# Fitting a nanobody to the helices and loops of a nitroreductase

A protein surface made of helices and loops poses a mixed chemical problem. Its exposed aromatic and aliphatic side chains are best covered by something equally nonpolar, while any polar group buried alongside them needs a hydrogen bond to replace the water it loses. Here the surface belonged to a putative NAD(P)H nitroreductase from Polynucleobacter, and the binder was a nanobody. Every structure and every effect on binding described below came from computation rather than experiment.

Target sequence: MDQFAEQLIHGRTHISPKRLGSPEPSTSQKETILLAANAAPDHGRMVPWRFIEIQESSRSALGEVFRQCLLDRDQAATSIQQQEALDKASRGPLLLLAVANYKDSNEDISKQEKLISLGCAIQNILLTAYAFGFGSGLSSGRALQSDRVRSLFKLTNDEEPICFITIGTVLKNKPGRIRPSLSEYHSIF

Starting nanobody: ELQLVESGGGLVQAGGSLTVSCAASGSFSELGRMGWSRQAPGKERELVAEITFGGRATYADTVKGRFTISRDNAKNTLYLQMNSLKPEDTAMYYCAAFAISRPAGTITLYWGQGTQVTVSG

In silico complex, binder last:
């Protein structure tokens, strides 16, 4: 395989939301990026996931949820800590929430298989963004475990918010991390 | 279908300079990352340089400081300026691009047919 093609996989790295800025993907680039999710393996063709694009006008509501989640676990959080929680919601130009959907139309398909499918869908999104030349990063946090996030996004009882995805133009590179050697994860039975 | 056509190759003396270009034409909606790879006789194809839509460039160690990749998004054209050429730079130079093709609407990797660069001592 040509090394240019391999850079789609090996060249893509995590870029923190603070280091992602404008421009975001164009409308057609975003559609192609999100369409890549449908190439993920999906046992039973259930589409056990969805992606919520968080509009700029909704960033303040998300930030307030992050601030309230901080106060739920630390009533003594300082104004500086609360402001940082608000700021997290405004980082990066394109923000998505990845949601697992466990609604079971086939009892033989496990929650683990549905999460594997979502993981593959997420990775396809990240690779396609990289093919356009964008950076991306996944982020999570204790707020995703809260009833506040569930209420904000009107998630059903069968749905679980898994992570945020930020996509944009890389503002500052950092050296890539050393990746594990093959012997760390491959063996023969 | 997208076509990538390289031009500008030729014979040049060691220490000389050459610019190769790659024009994208045909049915496509957008070009993503583009790059140059090269293949010398008896060797595997190797990545030389790549450039994002926004202009961020990356180079192989063997060409850093001597080669410059650039792109003109209005003309859908990719360039490689090669300076201080050495005999070991002799190769077929291939253009590559990720693009959204029509009618499929998916992202695909395309290759040109190549342009020969020969550096004589």
């Amino acid at each position: 395989m040509d090394q240019f093609a391999e850079q789609l996989i090996h060249g893509r790295t995590h870029i923190s939301p603070k280091r992602l800025g404008s421009p975001e993907p164009s409308t057609s680039q975003k559609e192609t990026i999100l369409l890549a999710a449908n190439a993920a393996p999906d046992h039973g063709r259930m589409v056990p996931w969805r992606f919520i694009e968080i509009q700029e006008s909704s960033r303040s509501a998300l930030g307030e949820v992050f601030r309230q989640c901080l106060l739920d676990r630390d009533q003594a959080a300082t104004s500086i800590q609360q402001q940082e929680a608000l700021d997290k919601a405004s980082r990066g130009p394109l923000l998505l929430l990845a949601v697992a959907n466990y609604k079971d139309s086939n009892e033989d398909i496990s929650k683990q298989e549905k999460l594997i499918s979502l993981g593959c869908a997420i990775q396809n999104i990240l690779l396609t963004a990289y093919a356009f030349g964008f950076g991306s990063g996944l982020s999570s946090g204790r707020a995703l475990q809260s009833d506040r996030v569930r209420s904000l996004f009107k998630l059903t009882n069968d749905e679980e918010p898994i992570c945020f995805i930020t996509i944009g133009t890389v503002l500052k590179n950092k050296p890539g991390r050393i990746r594990p050697s093959l012997s760390e994860y491959h063996s023969i039975f | 279908e997208l076509q990538l056509v390289e031009s500008g190759g030729g014979l040049v003396q060691a220490g000389g300079s050459l610019t190769v270009s790659c024009a994208a034409s045909g049915s496509f909606s957008e070009l993503g990352r583009m790059g140059w790879s090269r293949q010398a006789p008896g060797k595997e194809r190797e990545l030389v340089a790549e450039i994002t839509f926004g202009g961020r460039a990356t180079y192989a160690d063997t060409v850093k400081g001597r080669f410059t990749i650039s792109r003109d998004n209005a003309k859908n054209t990719l360039y490689l300026q090669m300076n201080s050429l050495k005999p070991e730079d002799t190769a077929m130079y291939y253009c590559a691009a990720f693009a959204i093709s029509r009618p499929a609407g998916t992202i695909t990797l395309y290759w040109g047919q190549g342009t020969q660069v020969t550096v004589s001592g």

Numbering runs sequentially along each chain, without an antibody scheme. In the starting model, the binder's Leu47, Glu50, Ala96, Phe98 and Leu109 surrounded target Phe4. Binder Arg33 lay along target Tyr130 to Gly133, and binder Ile100 and Ile107 rested against target Phe132. Each round mutated the best design so far, called the template.

## Round 1: E30H+R33P

The sequence containing E30H+R33P was predicted to bind more loosely than the template. Both positions lie in CDR1, the first binding loop. Binder Glu30 had hydrogen-bonded to target Ser26 and Ser28, and binder Arg33 to the backbone of target Tyr130 and Ala131. Proline has neither arginine's reach nor a backbone NH, which may have mattered, but the variant could not be placed reliably.

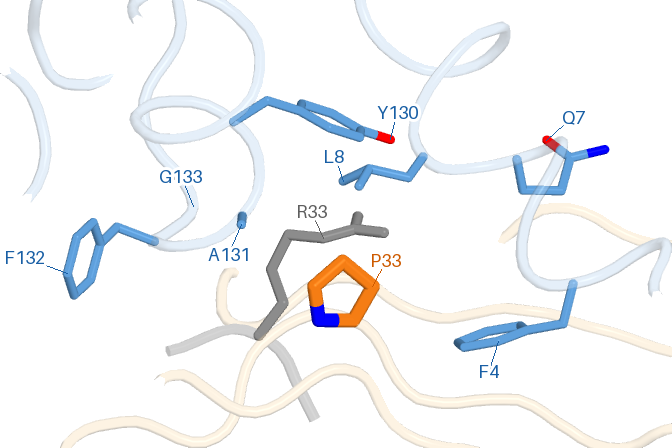
R33P near target Phe4, Tyr130 and Ala131, with the old side chain in gray, the new one in orange and target residues in blue. These views use one predicted model apiece and draw its polar contacts as dashes; a bond that most other predictions lack is treated as absent in the text.

## Round 2: G32R

The binder was next modified through G32R, and its predicted affinity fell sharply. This CDR1 glycine had only grazed target Ala131 and Phe132. No dependable pose emerged with arginine, so one can only infer that the spot lacked room for a long side chain, or that the loop needed glycine's flexibility.

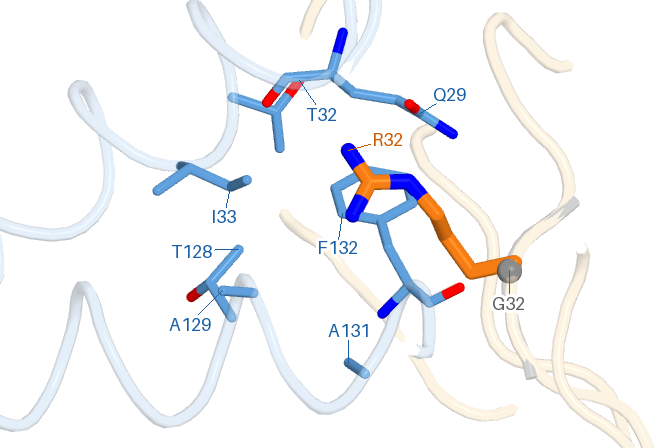
G32R laid onto the earlier design's pose, near target Thr32, Ala131 and Phe132.

## Round 3: E50N+F98R

The E50N+F98R variant was predicted to bind far less tightly than the template. Binder Glu50 in CDR2 and Phe98 in CDR3 had both leaned on target Phe4, and the latter also met target Leu8 and Ala131. Burying arginine's charge among these nonpolar groups would probably be costly, though the pose was uncertain and E50N may have contributed.

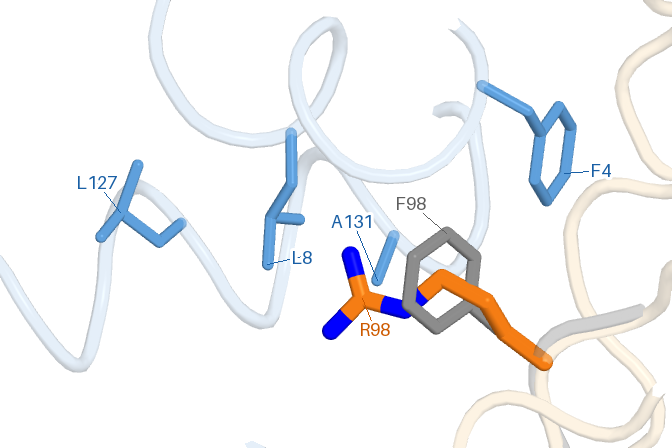
F98R laid onto the earlier design's pose, with target Phe4, Leu8, Leu127 and Ala131.

## Round 4: F98L

With F98L alone on the binder, computed affinity decreased steeply. Leucine kept the position nonpolar but gave up the broad ring that had spanned target Phe4, Leu8 and Ala131. It may have filled the space poorly in this template, although there was no trustworthy pose to check. The starting design remained the template.

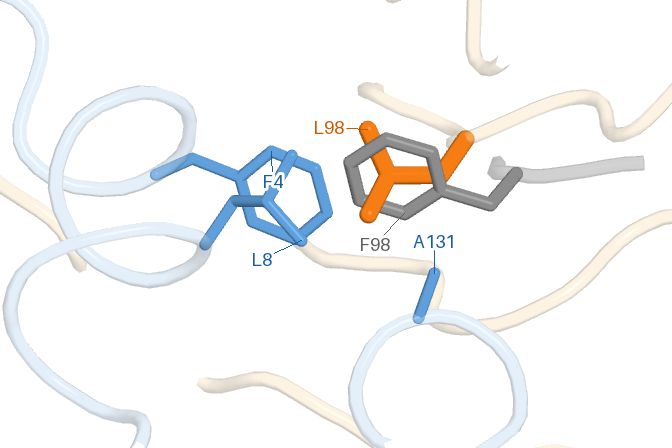
F98L beside target Phe4, Leu8 and Ala131.

## Round 5: G54Q+T58K

Under G54Q+T58K, predicted affinity moved upward. Neither CDR2 position had made steady contact before. Now binder Gln54 brushed target Phe132, Gly133, Phe134 and Thr169, binder Lys58 just reached target Tyr130, and binder Arg33 gained contact with target Phe4. Longer polar side chains seem to have widened the interface at its rim. Their effects could not be separated, and both entered the template.

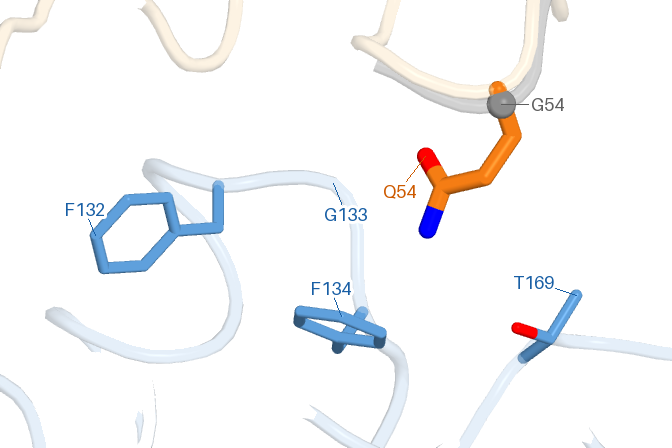
G54Q beside target Phe132, Gly133, Phe134 and Thr169.

## Round 6: R56Q

The sequence containing R56Q was predicted to bind more tightly, and became the template. The CDR2 arginine had by now only been skimming target Gly133, Val170 and Asn173. Glutamine formed a hydrogen bond to the backbone of target Val170, while binder Gln54 gained one to target Thr169. A shorter, neutral amide apparently suited the distance to this strand better.

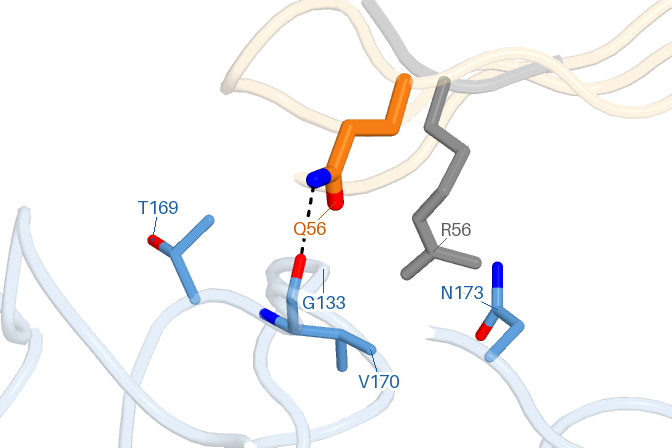
R56Q beside target Gly133, Thr169, Val170 and Asn173.

## Round 7: S29D+F53P+F98L+R102T

Through S29D+F53P+F98L+R102T all three loops were modified, and predicted affinity rose. Binder Pro53 settled against target Phe132, which phenylalanine had only grazed. Binder Thr102 met target Thr32 and Phe132, where arginine had found no steady partner. Binder position 29 stayed out of contact. Elsewhere, binder Arg33 added a hydrogen bond to target Tyr130, and binder Gln54 moved its hydrogen bond from target Thr169 to the backbone of target Phe132.

All four mutations were kept, including F98L, which had fared so poorly alone. The leucine held target Phe4 and Ala131 but lost Leu8, so the closer fit around target Phe132 may have compensated for it.

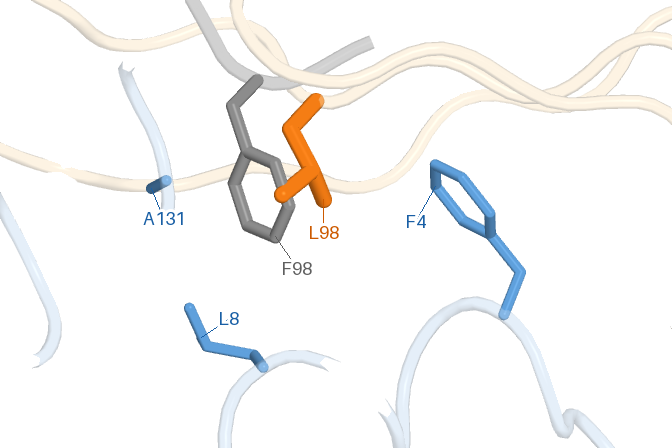
F98L among target Phe4, Leu8 and Ala131.

## Round 8: R33G+A97V+P103T

The R33G+A97V+P103T variant was expected to bind far less tightly than the template. Glycine removed the binder side chain that had hydrogen-bonded to target Tyr130. In CDR3, valine enlarged a residue at the edge of target Phe4, and threonine replaced a proline resting on target Glu31 and Leu35. Without a reliable pose, any of these could have been responsible.

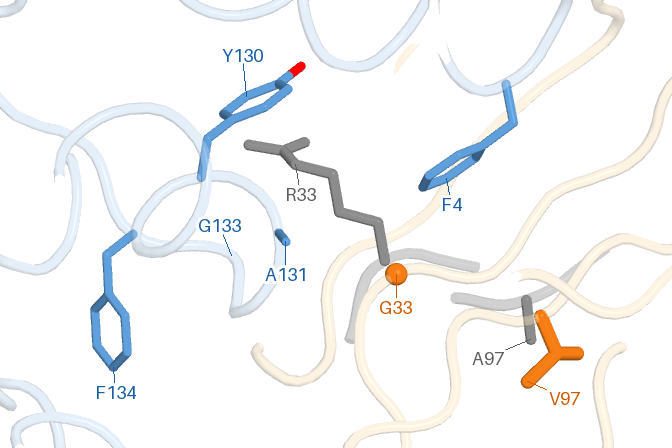
R33G and A97V near target Phe4, Tyr130 and Ala131.

## Round 9: P103S

With P103S on the binder, modelled affinity decreased relative to the template. Serine kept neither of proline's contacts with target Glu31 and Leu35. Binder Ile107 gained contact with target Thr128, but binder Arg33 lost a hydrogen bond to target Tyr130, and binder Gln54 drew back from target Phe134 and Thr169. Proline's ring probably supplied both nonpolar surface and stiffness to this version of the loop.

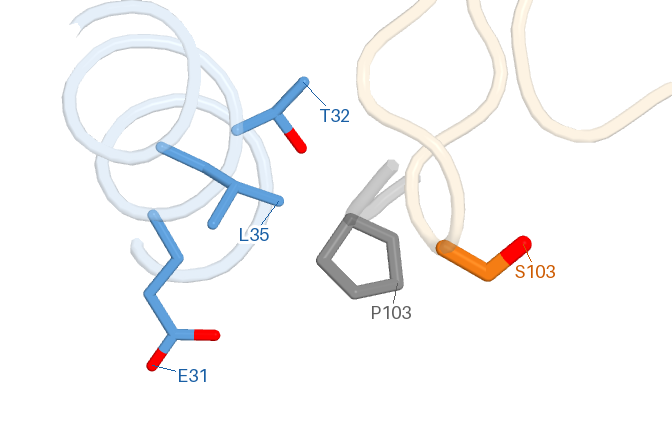
P103S beside target Glu31, Thr32 and Leu35.

## Round 10: Q54H+A97I+I100M

Under Q54H+A97I+I100M, predicted affinity moved far downward. Binder His54 lacked glutamine's hydrogen bond to the backbone of target Phe132 and only skimmed the adjoining loop. Binder Met100 kept target Phe132 but lost Ala131, and binder Ile97 made no steady contact. The whole pose shifted, and binder Lys58 lost the hydrogen bond it had by then formed with target Tyr130, so the damage may have reflected a general misfit.

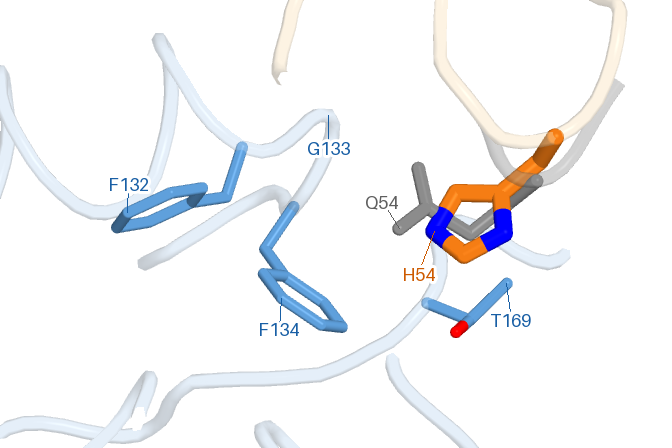
Q54H beside target Phe132, Gly133, Phe134 and Thr169.

## Round 11: R33K+E50H+A97L

The sequence containing R33K+E50H+A97L was predicted to bind much more loosely. Binder Lys33 still hydrogen-bonded to target Tyr130, but no longer to its backbone, and it lost arginine's packing there. Binder His50 made only glancing contact with target Phe4 and Gln7, which glutamate had pressed against, while binder Leu97 stayed peripheral. Positive charge alone may not substitute for arginine's flat, many-donor guanidinium group.

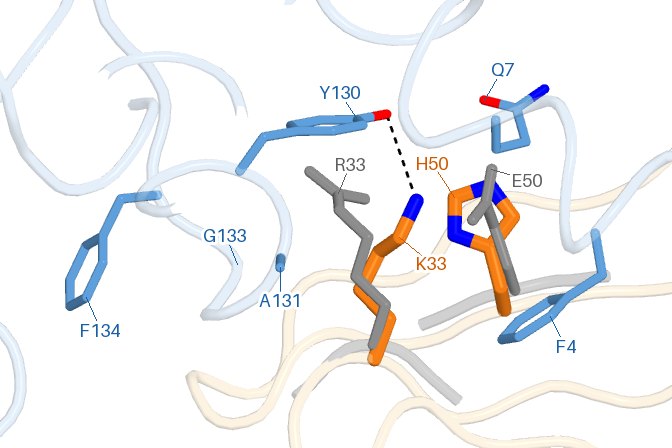
R33K and E50H near target Phe4, Gln7, Tyr130 and Ala131.

## Round 12: F28Y+S101T+P103S

The binder was modified through F28Y+S101T+P103S, and its computed affinity fell a long way. Binder position 28 remained off the interface, and Thr101 grazed target Thr32 as serine had. Replacing binder Pro103 again weakened contact with target Glu31 and Leu35. Binder Arg33 and Lys58 also lost hydrogen bonds to target Tyr130, and binder Thr102 slipped off target Phe132, suggesting that small loop changes spread across the interface.

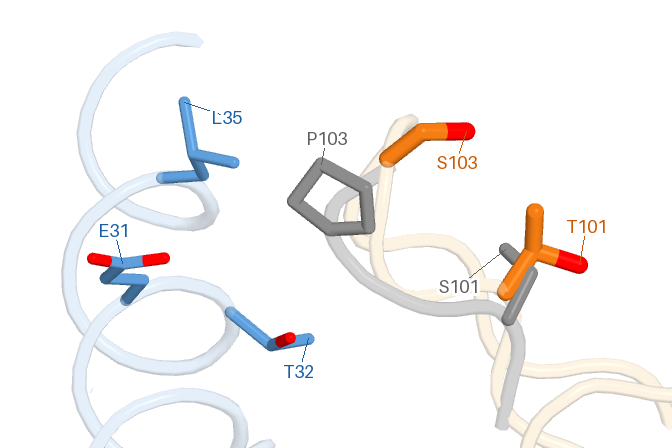
P103S and S101T beside target Glu31, Thr32 and Leu35.

## Round 13: P103S+A104T+T106A

The P103S+A104T+T106A variant was predicted to bind more tightly than the template, and replaced it. The new CDR3 side chains did little directly: Ser103 brushed target Leu35, Thr104 brushed target Leu35 and Ala36, and Ala106 had no steady partner. Between them, however, binder Gly105 gained a backbone hydrogen bond to target Thr128, even as hydrogen bonds to target Gln29 and Tyr130 were lost elsewhere.

Since P103S alone had hurt the same template, one or both of its companions made the difference, perhaps by reshaping the loop.

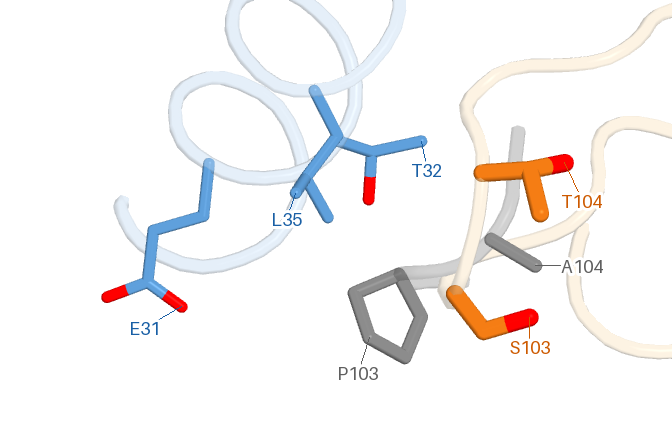
P103S and A104T beside target Glu31, Thr32 and Leu35.

## Round 14: M34Y+G35A+T52A+T104I

With M34Y+G35A+T52A+T104I, predicted affinity decreased greatly. In CDR1, Ala35 gained packing against target Phe4 while Tyr34 stayed marginal. Binder Ala52 loosened threonine's contact with target Gly133, and binder Ile104 still only skimmed target Leu35 and Ala36. The hydrogen bond from binder Gly105 to target Thr128 disappeared. Such losses may have outweighed the extra coverage of target Phe4.

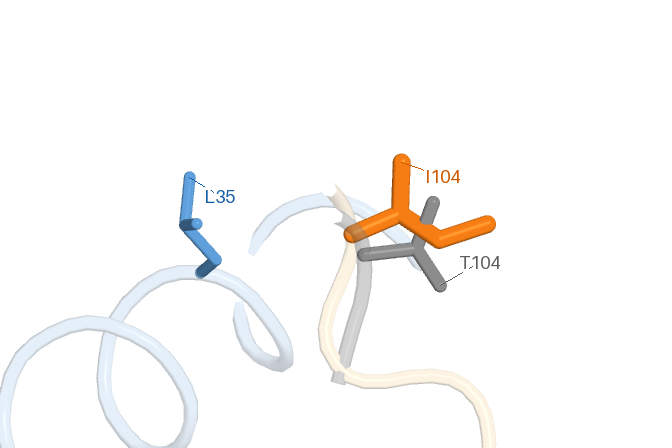
T104I beside target Leu35.

## Round 15: R33L+P53M+Q56M+T102Y

Under R33L+P53M+Q56M+T102Y, modelled affinity dropped steeply. Binder Leu33 found target Phe4, Met56 lay against target Val170 and Asn173, and Tyr102 met target Ser28 and Phe132, although Met53 lost proline's close fit to target Phe132. Leucine and methionine could not keep the side-chain hydrogen bonds to the backbone of target Tyr130 and Val170, and the bond to target Thr128 also vanished. More nonpolar contact was apparently a poor exchange.

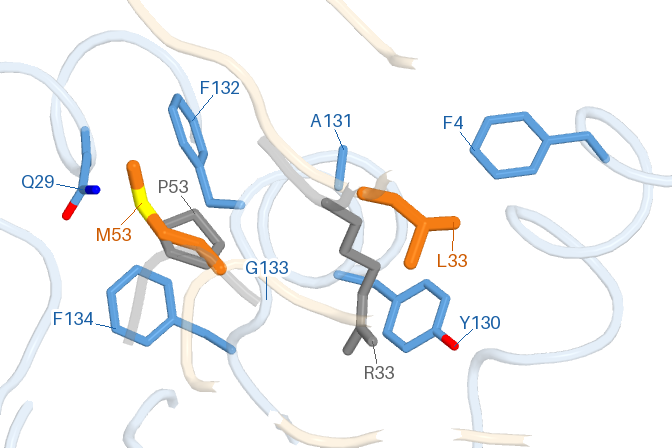
R33L and P53M near target Phe4, Gln29, Tyr130 and Phe132.

## Round 16: R33W+G105L

The sequence containing R33W+G105L was predicted to bind far more loosely. Binder Trp33 preserved the hydrogen bonds to the backbone of target Tyr130 and Ala131 and added contact with target Phe4. Binder Leu105 reached target Leu35 but lost glycine's bond to target Thr128, and binder Ile107 came away from target Leu8. A disturbed CDR3 is a plausible cause, though the bulky tryptophan could also have contributed.

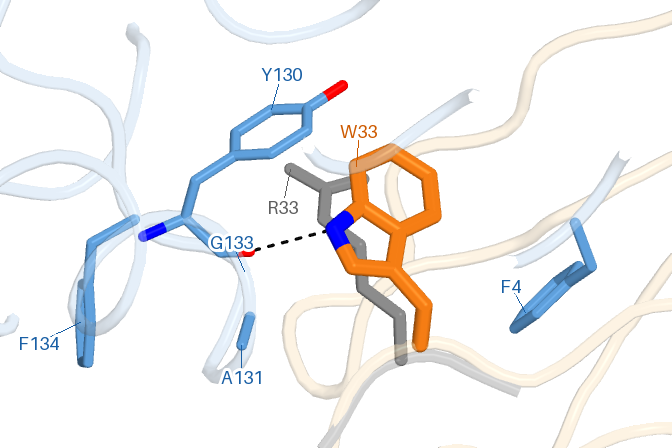
R33W near target Phe4, Tyr130 and Ala131.

## The resulting design

The best design was the template from round 13, with far better predicted binding than the start and a confidently modelled interface. It carried S29D+F53P+G54Q+R56Q+T58K+F98L+R102T+P103S+A104T+T106A.

Final nanobody: ELQLVESGGGLVQAGGSLTVSCAASGSFDELGRMGWSRQAPGKERELVAEITPQGQAKYADTVKGRFTISRDNAKNTLYLQMNSLKPEDTAMYYCAALAISTSTGAITLYWGQGTQVTVSG

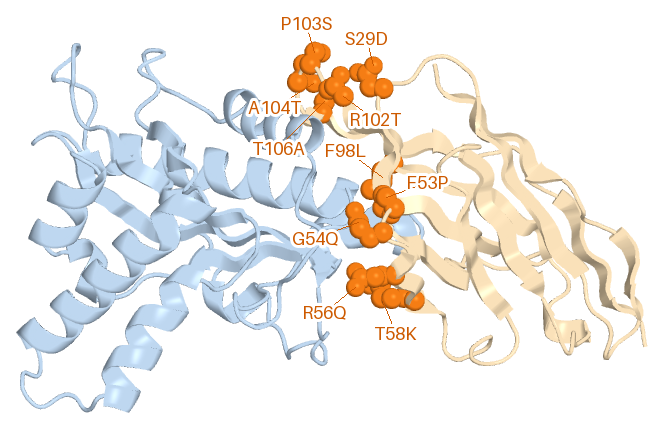
The whole final complex, with the target in pale blue, the binder in pale orange and side chains that differ from the start as orange spheres.

## What this target wants

The predictions favored a largely nonpolar cover over target Phe4, Leu8, Ala131 and Phe132. Binder Leu47, Ala96, Leu98, Leu109 and Trp111, together with Glu50, enclosed target Phe4, while binder Pro53, Ile100 and Ile107 covered the rest. Binder position 98 did well as phenylalanine, or as leucine only in the company of other mutations.

Around that patch, they favored hydrogen bonds to the target's backbone: from binder Arg33 to target Tyr130 and Ala131, from binder Gln54 to target Phe132, and from binder Gln56 to target Val170. Of these residues, only Gln56 was supported by a single mutation. At binder position 105, the best design used a glycine backbone to reach target Thr128.

They argued against arginine at binder position 32, probably against charge at 98, and against trading those hydrogen bonds for nonpolar bulk. Every variant that replaced binder Arg33 or enlarged Ala97 fared worse, though each carried other mutations too. Loop changes are best judged in combination, since F98L and P103S each lowered predicted affinity alone, yet both belonged to the best design.